# Shaping an antibody against a helical DUF86 protein

The target is a DUF86 domain-containing protein from Nostocales: MKQTTLDALLRVYVKLEEIIRELYNLADDAVDRGDYDDASLLQARANILYEQMENIDVIISELGG

The starting binder is an antibody Fv: VH: QVQLVQSGAEVKKPGSSVKVSCKASGGNFSIHYLSWVRQAPGQGLEWMGWIIPLIDTTNYAQKFQGRVIITADESSNTAYMELNSLKSEDTAVYYCAKDPLRLRSDSSSYSIYAFAIWGQGTMVTVSS VL: DIVLTQTPLSLPVSLGDQASISCRSSQSVEPDSPYRQLHWYLQKPGQSPKLLIYKISNRFSGVPDRFSGSGSGTDFTLKISRVEAEDLGVYFCSQNYGSLDYTFGAGTKLELK

Backbone model:
Amino acid sequence: MKQTTLDALLRVYVKLEEIIRELYNLADDAVDRGDYDDASLLQARANILYEQMENIDVIISELGG
Amino acid sequence: QVQLVQSGAEVKKPGSSVKVSCKASGGNFSIHYLSWVRQAPGQGLEWMGWIIPLIDTTNYAQKFQGRVIITADESSNTAYMELNSLKSEDTAVYYCAKDPLRLRSDSSSYSIYAFAIWGQGTMVTVSS
Amino acid sequence: DIVLTQTPLSLPVSLGDQASISCRSSQSVEPDSPYRQLHWYLQKPGQSPKLLIYKISNRFSGVPDRFSGSGSGTDFTLKISRVEAEDLGVYFCSQNYGSLDYTFGAGTKLELK
């Protein structure tokens, strides 16, 4: 039961982390351009997704991953 | 309780290559970054790059781009760093290191991208 | 790209002294991001580096409370309230940045007078 779910969560975790990392990079690029409103928007969205990634990490730990 | 154990010291000639191994025990090898950091004698630390083993994604420091290859073998929980076209200035101790694997004894320690776990280091000497 | 400037490069002390080590970054750690954080390491002679402080001010597990980190923006400080013999060695600040690249300061050697 849990091994196939663990495998799926591992793949979701790494893909989500890649997306989140890109969002923070885009926010940094916006800061470099002086687009501070855009930077704030991107960071706010990235922060929300980062919390969900951390929740998945907890679930992975509970399933022995 | 994650441990990183590296391969032994090597002596190499200029122009050759070296491949250092780093075996992880405990923790989840596949989804967390594993980095390589080197230190020339009497010098500071230089980050070389990292790998995410599950998806075989790497990121290399600009200084080493084109000369370093970082790989991983999930079946043996072992990462490798290969440095090509060795020069005398590549003489250094080479470390593998990784962020803490789930050291969340409380909720305040989420997601640390810092090197909490280090291998013992591998001395690579490049001399003619 | 990112340069971390540590001062002093050598810090002679007597045991029991307070020690203060500075790290200045060419890129701000603000606004807060997991991929833009400032850390401190200690390397004792003949040993691998060890993490002391992560994310400016958080002591890593097992690190004595005589170590404290502070700072914001581009200016950061590591303080040791009462130096003990086991604290001698080289202290490095480090910052992650960009797509999770890392850089280190040149180090500050804490040594006996």

The site is largely helical. At the start, the heavy chain covers a greasy patch around target Leu10 and Val14 and reaches the acidic Glu54 and Asp57. The light chain's CDR-L1 loop lies over target Tyr24 and Tyr50, with Asp28 and Gln43 nearby. Residues are numbered sequentially along each chain, without an antibody numbering scheme.

All structures and binding effects here are computed rather than measured, so they may be mistaken. Each step alters the working design, meaning the best one so far.

## 1. Light-chain Gly98Glu

Q: How does the Gly98Glu variant stack up against the working design on predicted binding?

A: Behind it. This CDR-L3 glycine only grazes target Asn25, and with glutamate the complex cannot be modelled reliably. The loop may need glycine's small size or flexibility, so glycine stays.

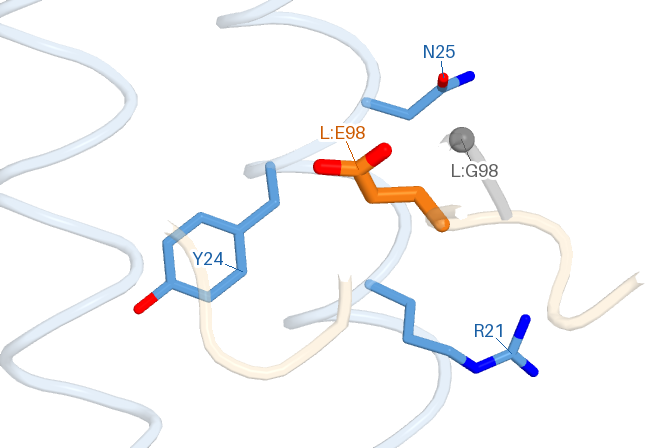
Light-chain Gly98Glu near target Arg21, Tyr24 and Asn25, with the old side chain gray, the new one orange and target residues blue. The close-ups each come from a single predicted structure, whose polar contacts are dashed; only those that persist from model to model count as bonds in the text.

## 2. Light-chain Glu30Asn

Q: Is Glu30Asn predicted to disrupt the binder's association with the target?

A: No, it is predicted to promote it. The CDR-L1 glutamate has no stable contact, whereas asparagine hydrogen-bonds to target Asp28 and Gln43. A neutral amide can donate hydrogen bonds to an aspartate that glutamate would repel, which probably explains the gain. Asn30 joins the working design.

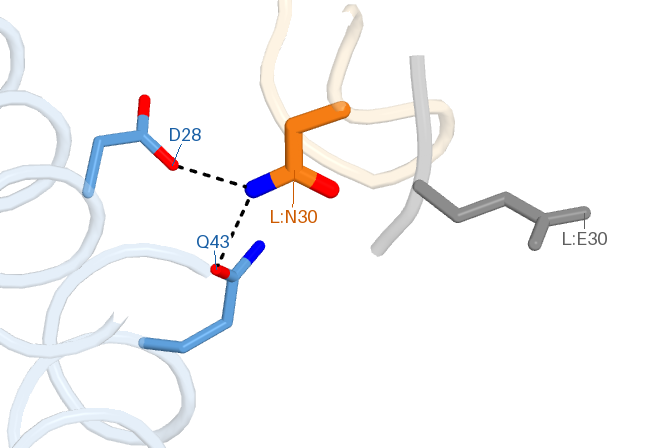
Light-chain Glu30Asn with target Asp28 and Gln43.

## 3. Light-chain Pro34Tyr

Q: How is predicted binding affected by Pro34Tyr?

A: Negatively. Both residues rest against target Tyr24 and Tyr50. Light-chain Ser33 gains a hydrogen bond to target Asp28, but light-chain Tyr35 stops pressing against target Glu17. Proline's rigidity may help shape CDR-L1, and it is retained.

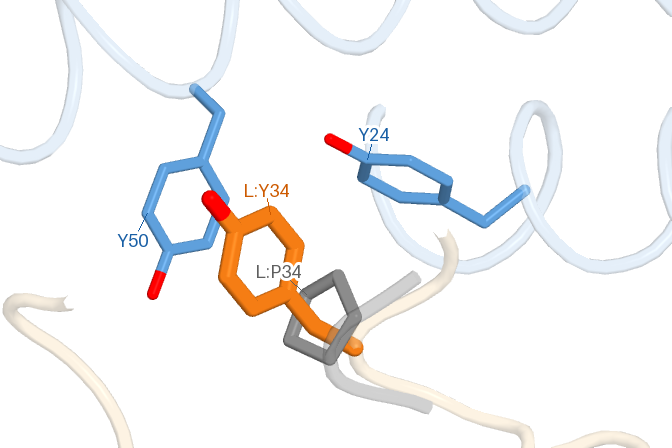
Light-chain Pro34Tyr beside target Tyr24 and Tyr50.

## 4. Heavy-chain Leu54His with light-chain Asp32Asn and Ser33Asn

Q: Where does this triple variant stand against the working design on predicted binding?

A: Far ahead, in a shifted pose. In CDR-H2, Leu54 touches target Leu10 and Arg11, while His54 lies along Gln3, Leu6, Asp7 and Leu10. Heavy-chain Ile31 now reaches target Leu6 and Gly64, though heavy-chain Tyr33 loses its hydrogen bond to target Arg21.

In CDR-L1, Asn32 gives up aspartate's backbone hydrogen bond to target Gln43 but removes a negative charge near an acidic surface. Asn33 keeps serine's contact with target Tyr24 and adds a hydrogen bond to Asp28. No replacement can be credited alone, and all three are carried forward.

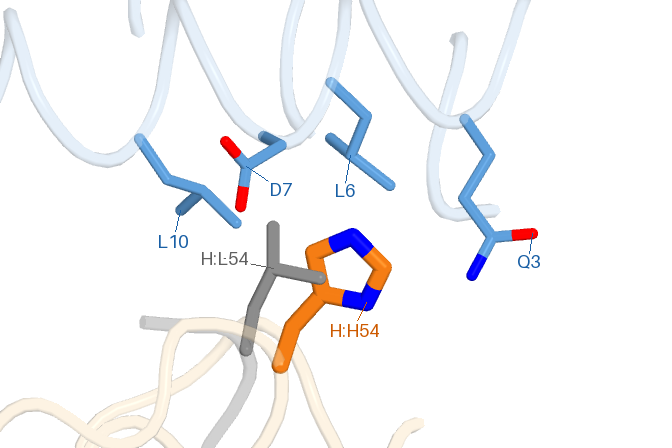
Heavy-chain Leu54His with target Gln3, Leu6, Asp7 and Leu10, the old binder laid onto the new pose.

## 5. Heavy-chain Leu103Ala and Tyr110Asp with light-chain Leu100Trp

Q: Are these replacements expected to disrupt association?

A: No, predicted association is about the same. In CDR-H3, neither residue at 103 holds a steady contact. Asp110 touches target Tyr50 as tyrosine does, but loses a backbone hydrogen bond to Glu54, which heavy-chain Ser111 now bonds to instead. Light-chain Trp100, like leucine, leans on target Arg21. The contacts are largely preserved, and none of the replacements is kept.

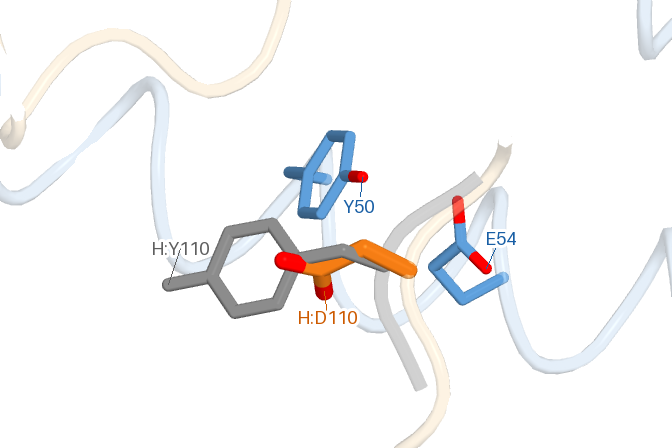
Heavy-chain Tyr110Asp near target Tyr50 and Glu54.

## 6. Light-chain Asn33Glu, Tyr35Ser and Ser99Asn

Q: What do these three do to predicted binding?

A: They weaken it greatly, and no dependable pose emerges. In the working design, Asn33 bonds to target Asp28, Ser99 bonds to Glu17, and Tyr35 nestles among Glu17, Ile20, Arg21, Tyr24 and Tyr50. Charge repulsion at 33 and a lost ring at 35 are plausible causes, but cannot be separated. The set is discarded.

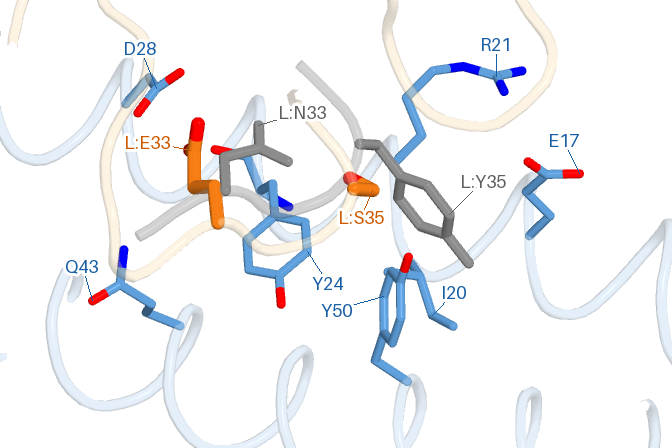
Light-chain Tyr35Ser and Asn33Glu among target Glu17, Arg21, Tyr24, Asp28 and Tyr50.

## 7. Light-chain Asn33Ile

Q: How does the Asn33Ile variant compare with the working design on predicted binding?

A: It falls far behind. Isoleucine touches target Tyr24 and Gln43 but cannot hydrogen-bond to Asp28, and light-chain Asn30 loses its bond there too. A new salt bridge from light-chain Arg36 to target Asp28 apparently does not compensate. Asn33 stays.

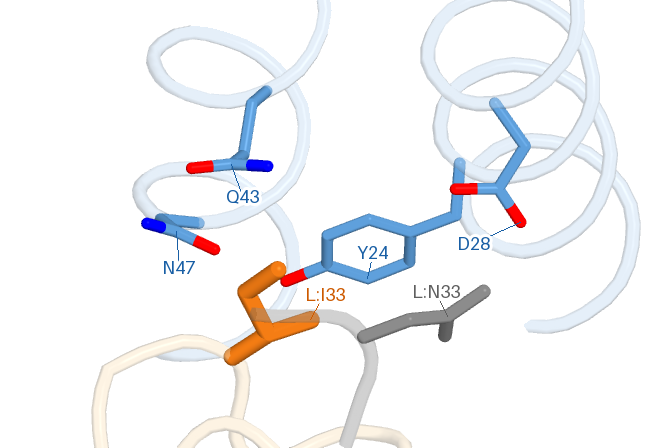
Light-chain Asn33Ile with target Tyr24, Asp28, Gln43 and Asn47.

## 8. Light-chain Asn33Ala

Q: Does Asn33Ala disrupt the modelled association?

A: Yes, severely. Alanine loses the bond to target Asp28 and only brushes Tyr24 and Gln43. Farther away, heavy-chain Arg102 loses its salt bridge to target Asp57. Since a small side chain also fares poorly, crowding alone seems not to be the issue. Alanine is dropped.

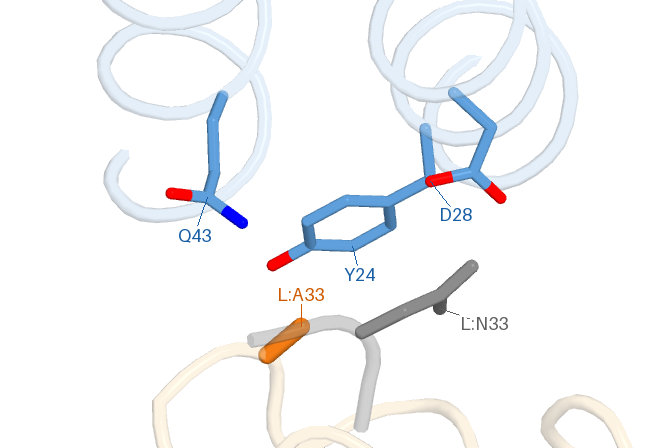
Light-chain Asn33Ala with target Tyr24, Asp28 and Gln43.

## 9. Heavy-chain Ile31Ala and Arg102Ile with light-chain Asn33Arg

Q: How is predicted binding affected by this combination?

A: Very negatively, with no trustworthy pose. It trims heavy-chain Ile31, which sits against target Leu6, Leu10, Ile60 and Gly64. It also removes heavy-chain Arg102's salt bridge to target Asp57 and replaces the light-chain amide that bonds to target Asp28. This step cannot apportion the loss, and nothing is kept.

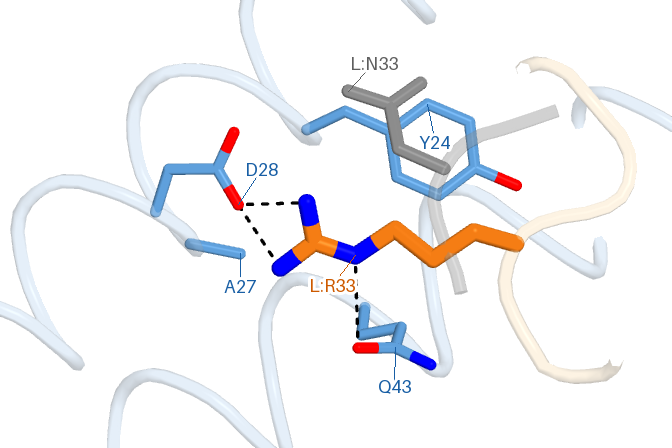
Light-chain Asn33Arg near target Tyr24, Ala27, Asp28 and Gln43.

## 10. Light-chain Asn33Arg

Q: How does Asn33Arg alone stack up against the working design on predicted binding?

A: Behind it. Arginine touches target Tyr24 and Gln43 and forms a salt bridge with Asp28, but light-chain Asn30 loses its bond to that aspartate. Keeping a polar link may soften the loss, yet asparagine remains preferred. The steeper fall in step 9 suggests that its heavy-chain replacements added harm.

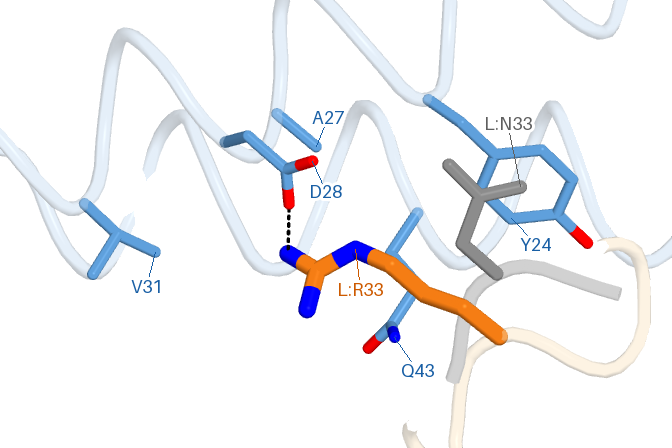
Light-chain Asn33Arg with target Tyr24, Ala27, Asp28, Val31 and Gln43.

## 11. Light-chain Tyr35Asp

Q: Is Tyr35Asp expected to disrupt association?

A: Yes, strongly. Aspartate hydrogen-bonds to target Tyr50, but gives up the ring's broad contact with Glu17, Ile20, Arg21, Tyr24 and Tyr50. It also puts a negative charge beside target Glu17. Lost packing and repulsion probably both matter, and Tyr35 stays.

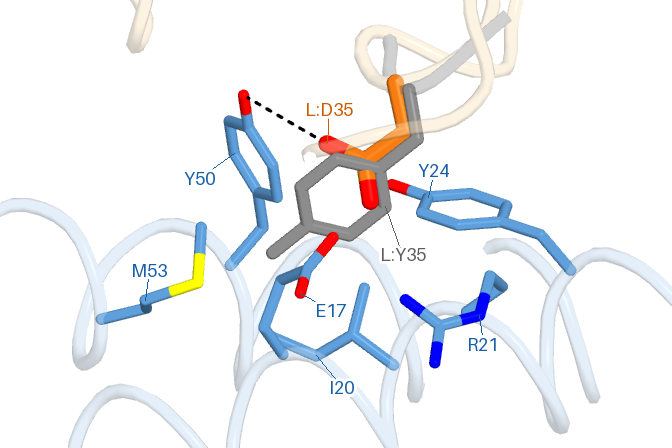
Light-chain Tyr35Asp among target Glu17, Ile20, Arg21, Tyr24, Tyr50 and Met53.

## 12. Heavy-chain Arg102Leu

Q: How is predicted binding affected by Arg102Leu?

A: Hardly at all. This CDR-H3 arginine touches target Tyr13 and forms a salt bridge with Asp57, while leucine makes no lasting contact. Heavy-chain Tyr110 and Ser111 lose contacts as well. The salt bridge therefore looks dispensable, perhaps because water competes for both charges. With nothing gained, arginine remains.

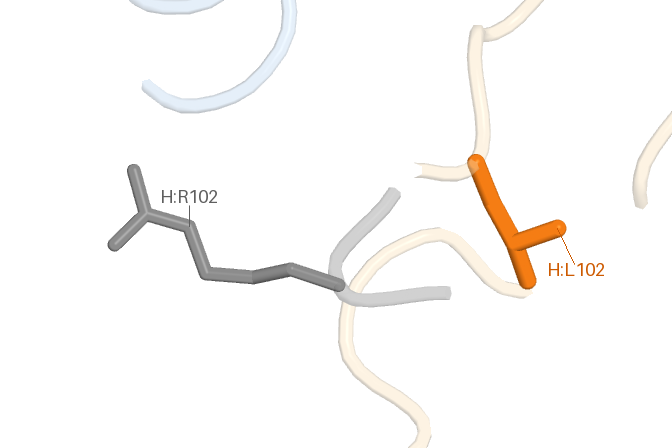
Heavy-chain Arg102Leu, the old binder laid onto the new pose, with no target residue close enough to draw.

## 13. Light-chain Asn33Trp

Q: Where does the Asn33Trp variant stand against the working design on predicted binding?

A: Far behind. Tryptophan lies against target Tyr24 and Gln43 without bonding to Asp28, and heavy-chain Tyr113 stops pressing on target Glu17. Extra surface seems a poor trade for the amide, so tryptophan is set aside.

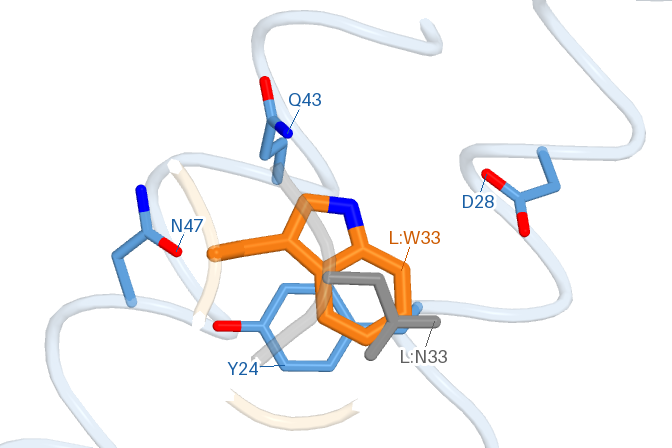
Light-chain Asn33Trp with target Tyr24, Asp28, Gln43 and Asn47.

## 14. Light-chain Asn30Ser, Asn33Thr and Tyr35Phe

Q: Are these replacements predicted to disrupt association?

A: Yes, greatly. Ser30 still bonds to target Asp28, and Phe35 keeps tyrosine's packing partners while adding target Met53. Thr33 touches target Tyr24 but misses Asp28. That missing bond fits the earlier losses at 33, though the other replacements may contribute. None is adopted.

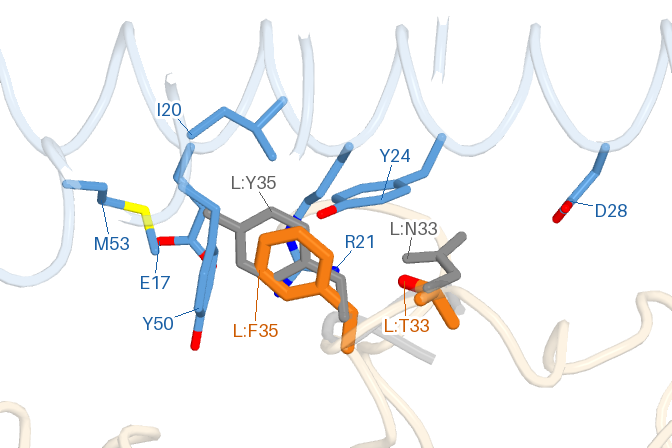
Light-chain Tyr35Phe and Asn33Thr among target Glu17, Tyr24, Asp28, Tyr50 and Met53.

## 15. Light-chain Asn33Phe

Q: What does Asn33Phe do to predicted binding?

A: It weakens it sharply. The ring keeps contact with target Tyr24 but has no donor for Asp28. New hydrogen bonds from heavy-chain Ser111 to target Glu54 apparently cannot make up the difference, and asparagine stays.

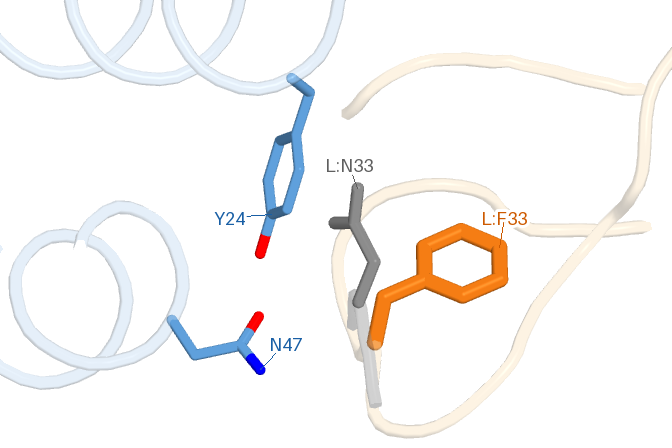
Light-chain Asn33Phe near target Tyr24 and Asn47, the old binder laid onto the new pose.

## 16. Light-chain Asn33Tyr

Q: How does the Asn33Tyr variant compare with the working design on predicted binding?

A: It trails by a wide margin. Tyrosine touches target Tyr24 and Gln43, but its hydroxyl makes no bond to Asp28, and light-chain Asn30 loses its own. A donor evidently has to be well placed to help. Tyrosine is not kept.

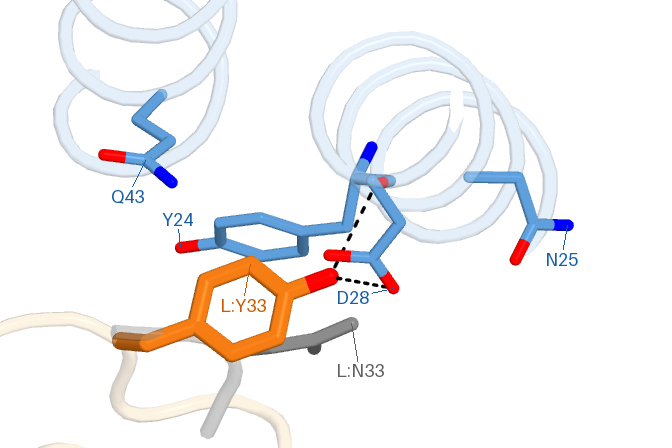
Light-chain Asn33Tyr with target Tyr24, Asn25, Asp28 and Gln43.

## 17. Light-chain Leu100Lys

Q: Does Leu100Lys disrupt the modelled association?

A: No, association is predicted to improve. Like leucine, this CDR-L3 lysine lies against target Arg21, although it brings like charges close together. Heavy-chain Tyr110 and Ser111 also lose backbone hydrogen bonds to target Glu54 and Tyr50, respectively. These contacts do not explain the gain. Lys100 enters the working design.

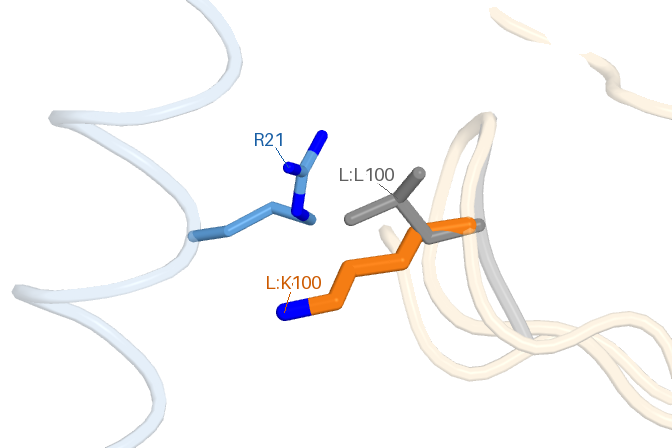
Light-chain Leu100Lys beside target Arg21.

## 18. Heavy-chain Ile55Trp and Tyr110Lys with light-chain Tyr35His

Q: How is predicted binding affected by these three?

A: Very negatively, and the binder cannot be placed with confidence. In the working design, heavy-chain Ile55 fits against target Asp7, Leu10 and Arg11, and heavy-chain Tyr110 against target Glu54 and Val58. Tryptophan may crowd the former spot, while histidine may fill light-chain Tyr35's niche poorly. The causes are entangled, and all three are dropped.

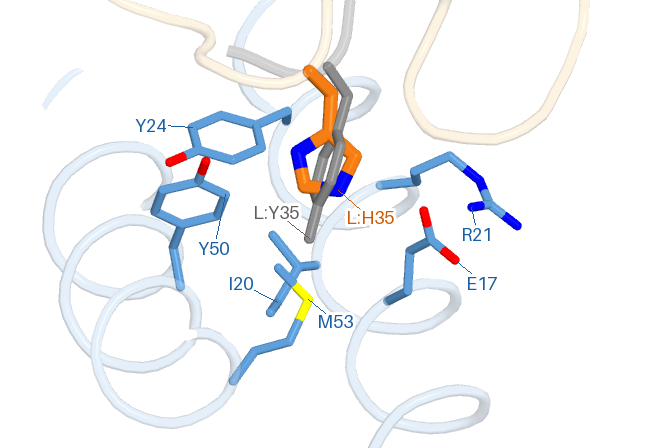
Light-chain Tyr35His among target Glu17, Ile20, Arg21, Tyr24, Tyr50 and Met53.

## The resulting design

The best design overall comes from step 17. It carries heavy-chain Leu54His and light-chain Glu30Asn, Asp32Asn, Ser33Asn and Leu100Lys. It is predicted to bind far better than the start, and its interface is modelled with confidence.

Its sequence is: VH: QVQLVQSGAEVKKPGSSVKVSCKASGGNFSIHYLSWVRQAPGQGLEWMGWIIPHIDTTNYAQKFQGRVIITADESSNTAYMELNSLKSEDTAVYYCAKDPLRLRSDSSSYSIYAFAIWGQGTMVTVSS VL: DIVLTQTPLSLPVSLGDQASISCRSSQSVNPNNPYRQLHWYLQKPGQSPKLLIYKISNRFSGVPDRFSGSGSGTDFTLKISRVEAEDLGVYFCSQNYGSKDYTFGAGTKLELK

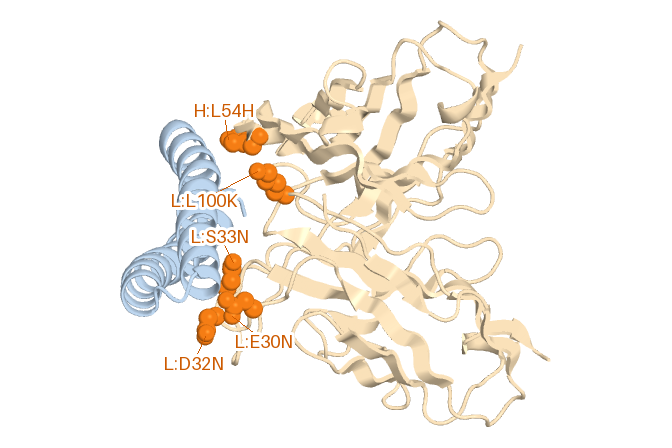
The whole final complex, target pale blue and binder pale orange, with side chains that differ from the start as orange spheres.

## What this target wants

The predictions favor compact, neutral hydrogen-bond donors facing target Asp28, namely asparagine at light-chain 30 and 33. They also favor proline at light-chain 34 against target Tyr24 and Tyr50, tyrosine at 35 between target Glu17 and those rings, and glycine at 98. Lysine is preferred to leucine at light-chain 100, for unclear reasons.

Heavy-chain Ile31, His54 and Ile55 cover the patch around target Leu10, although none is tested alone. The salt bridge from heavy-chain Arg102 appears optional.

The predictions argue against acidic side chains near target Glu17 or Asp28, and against trading light-chain Asn33 for a tiny, greasy, aromatic or long charged side chain.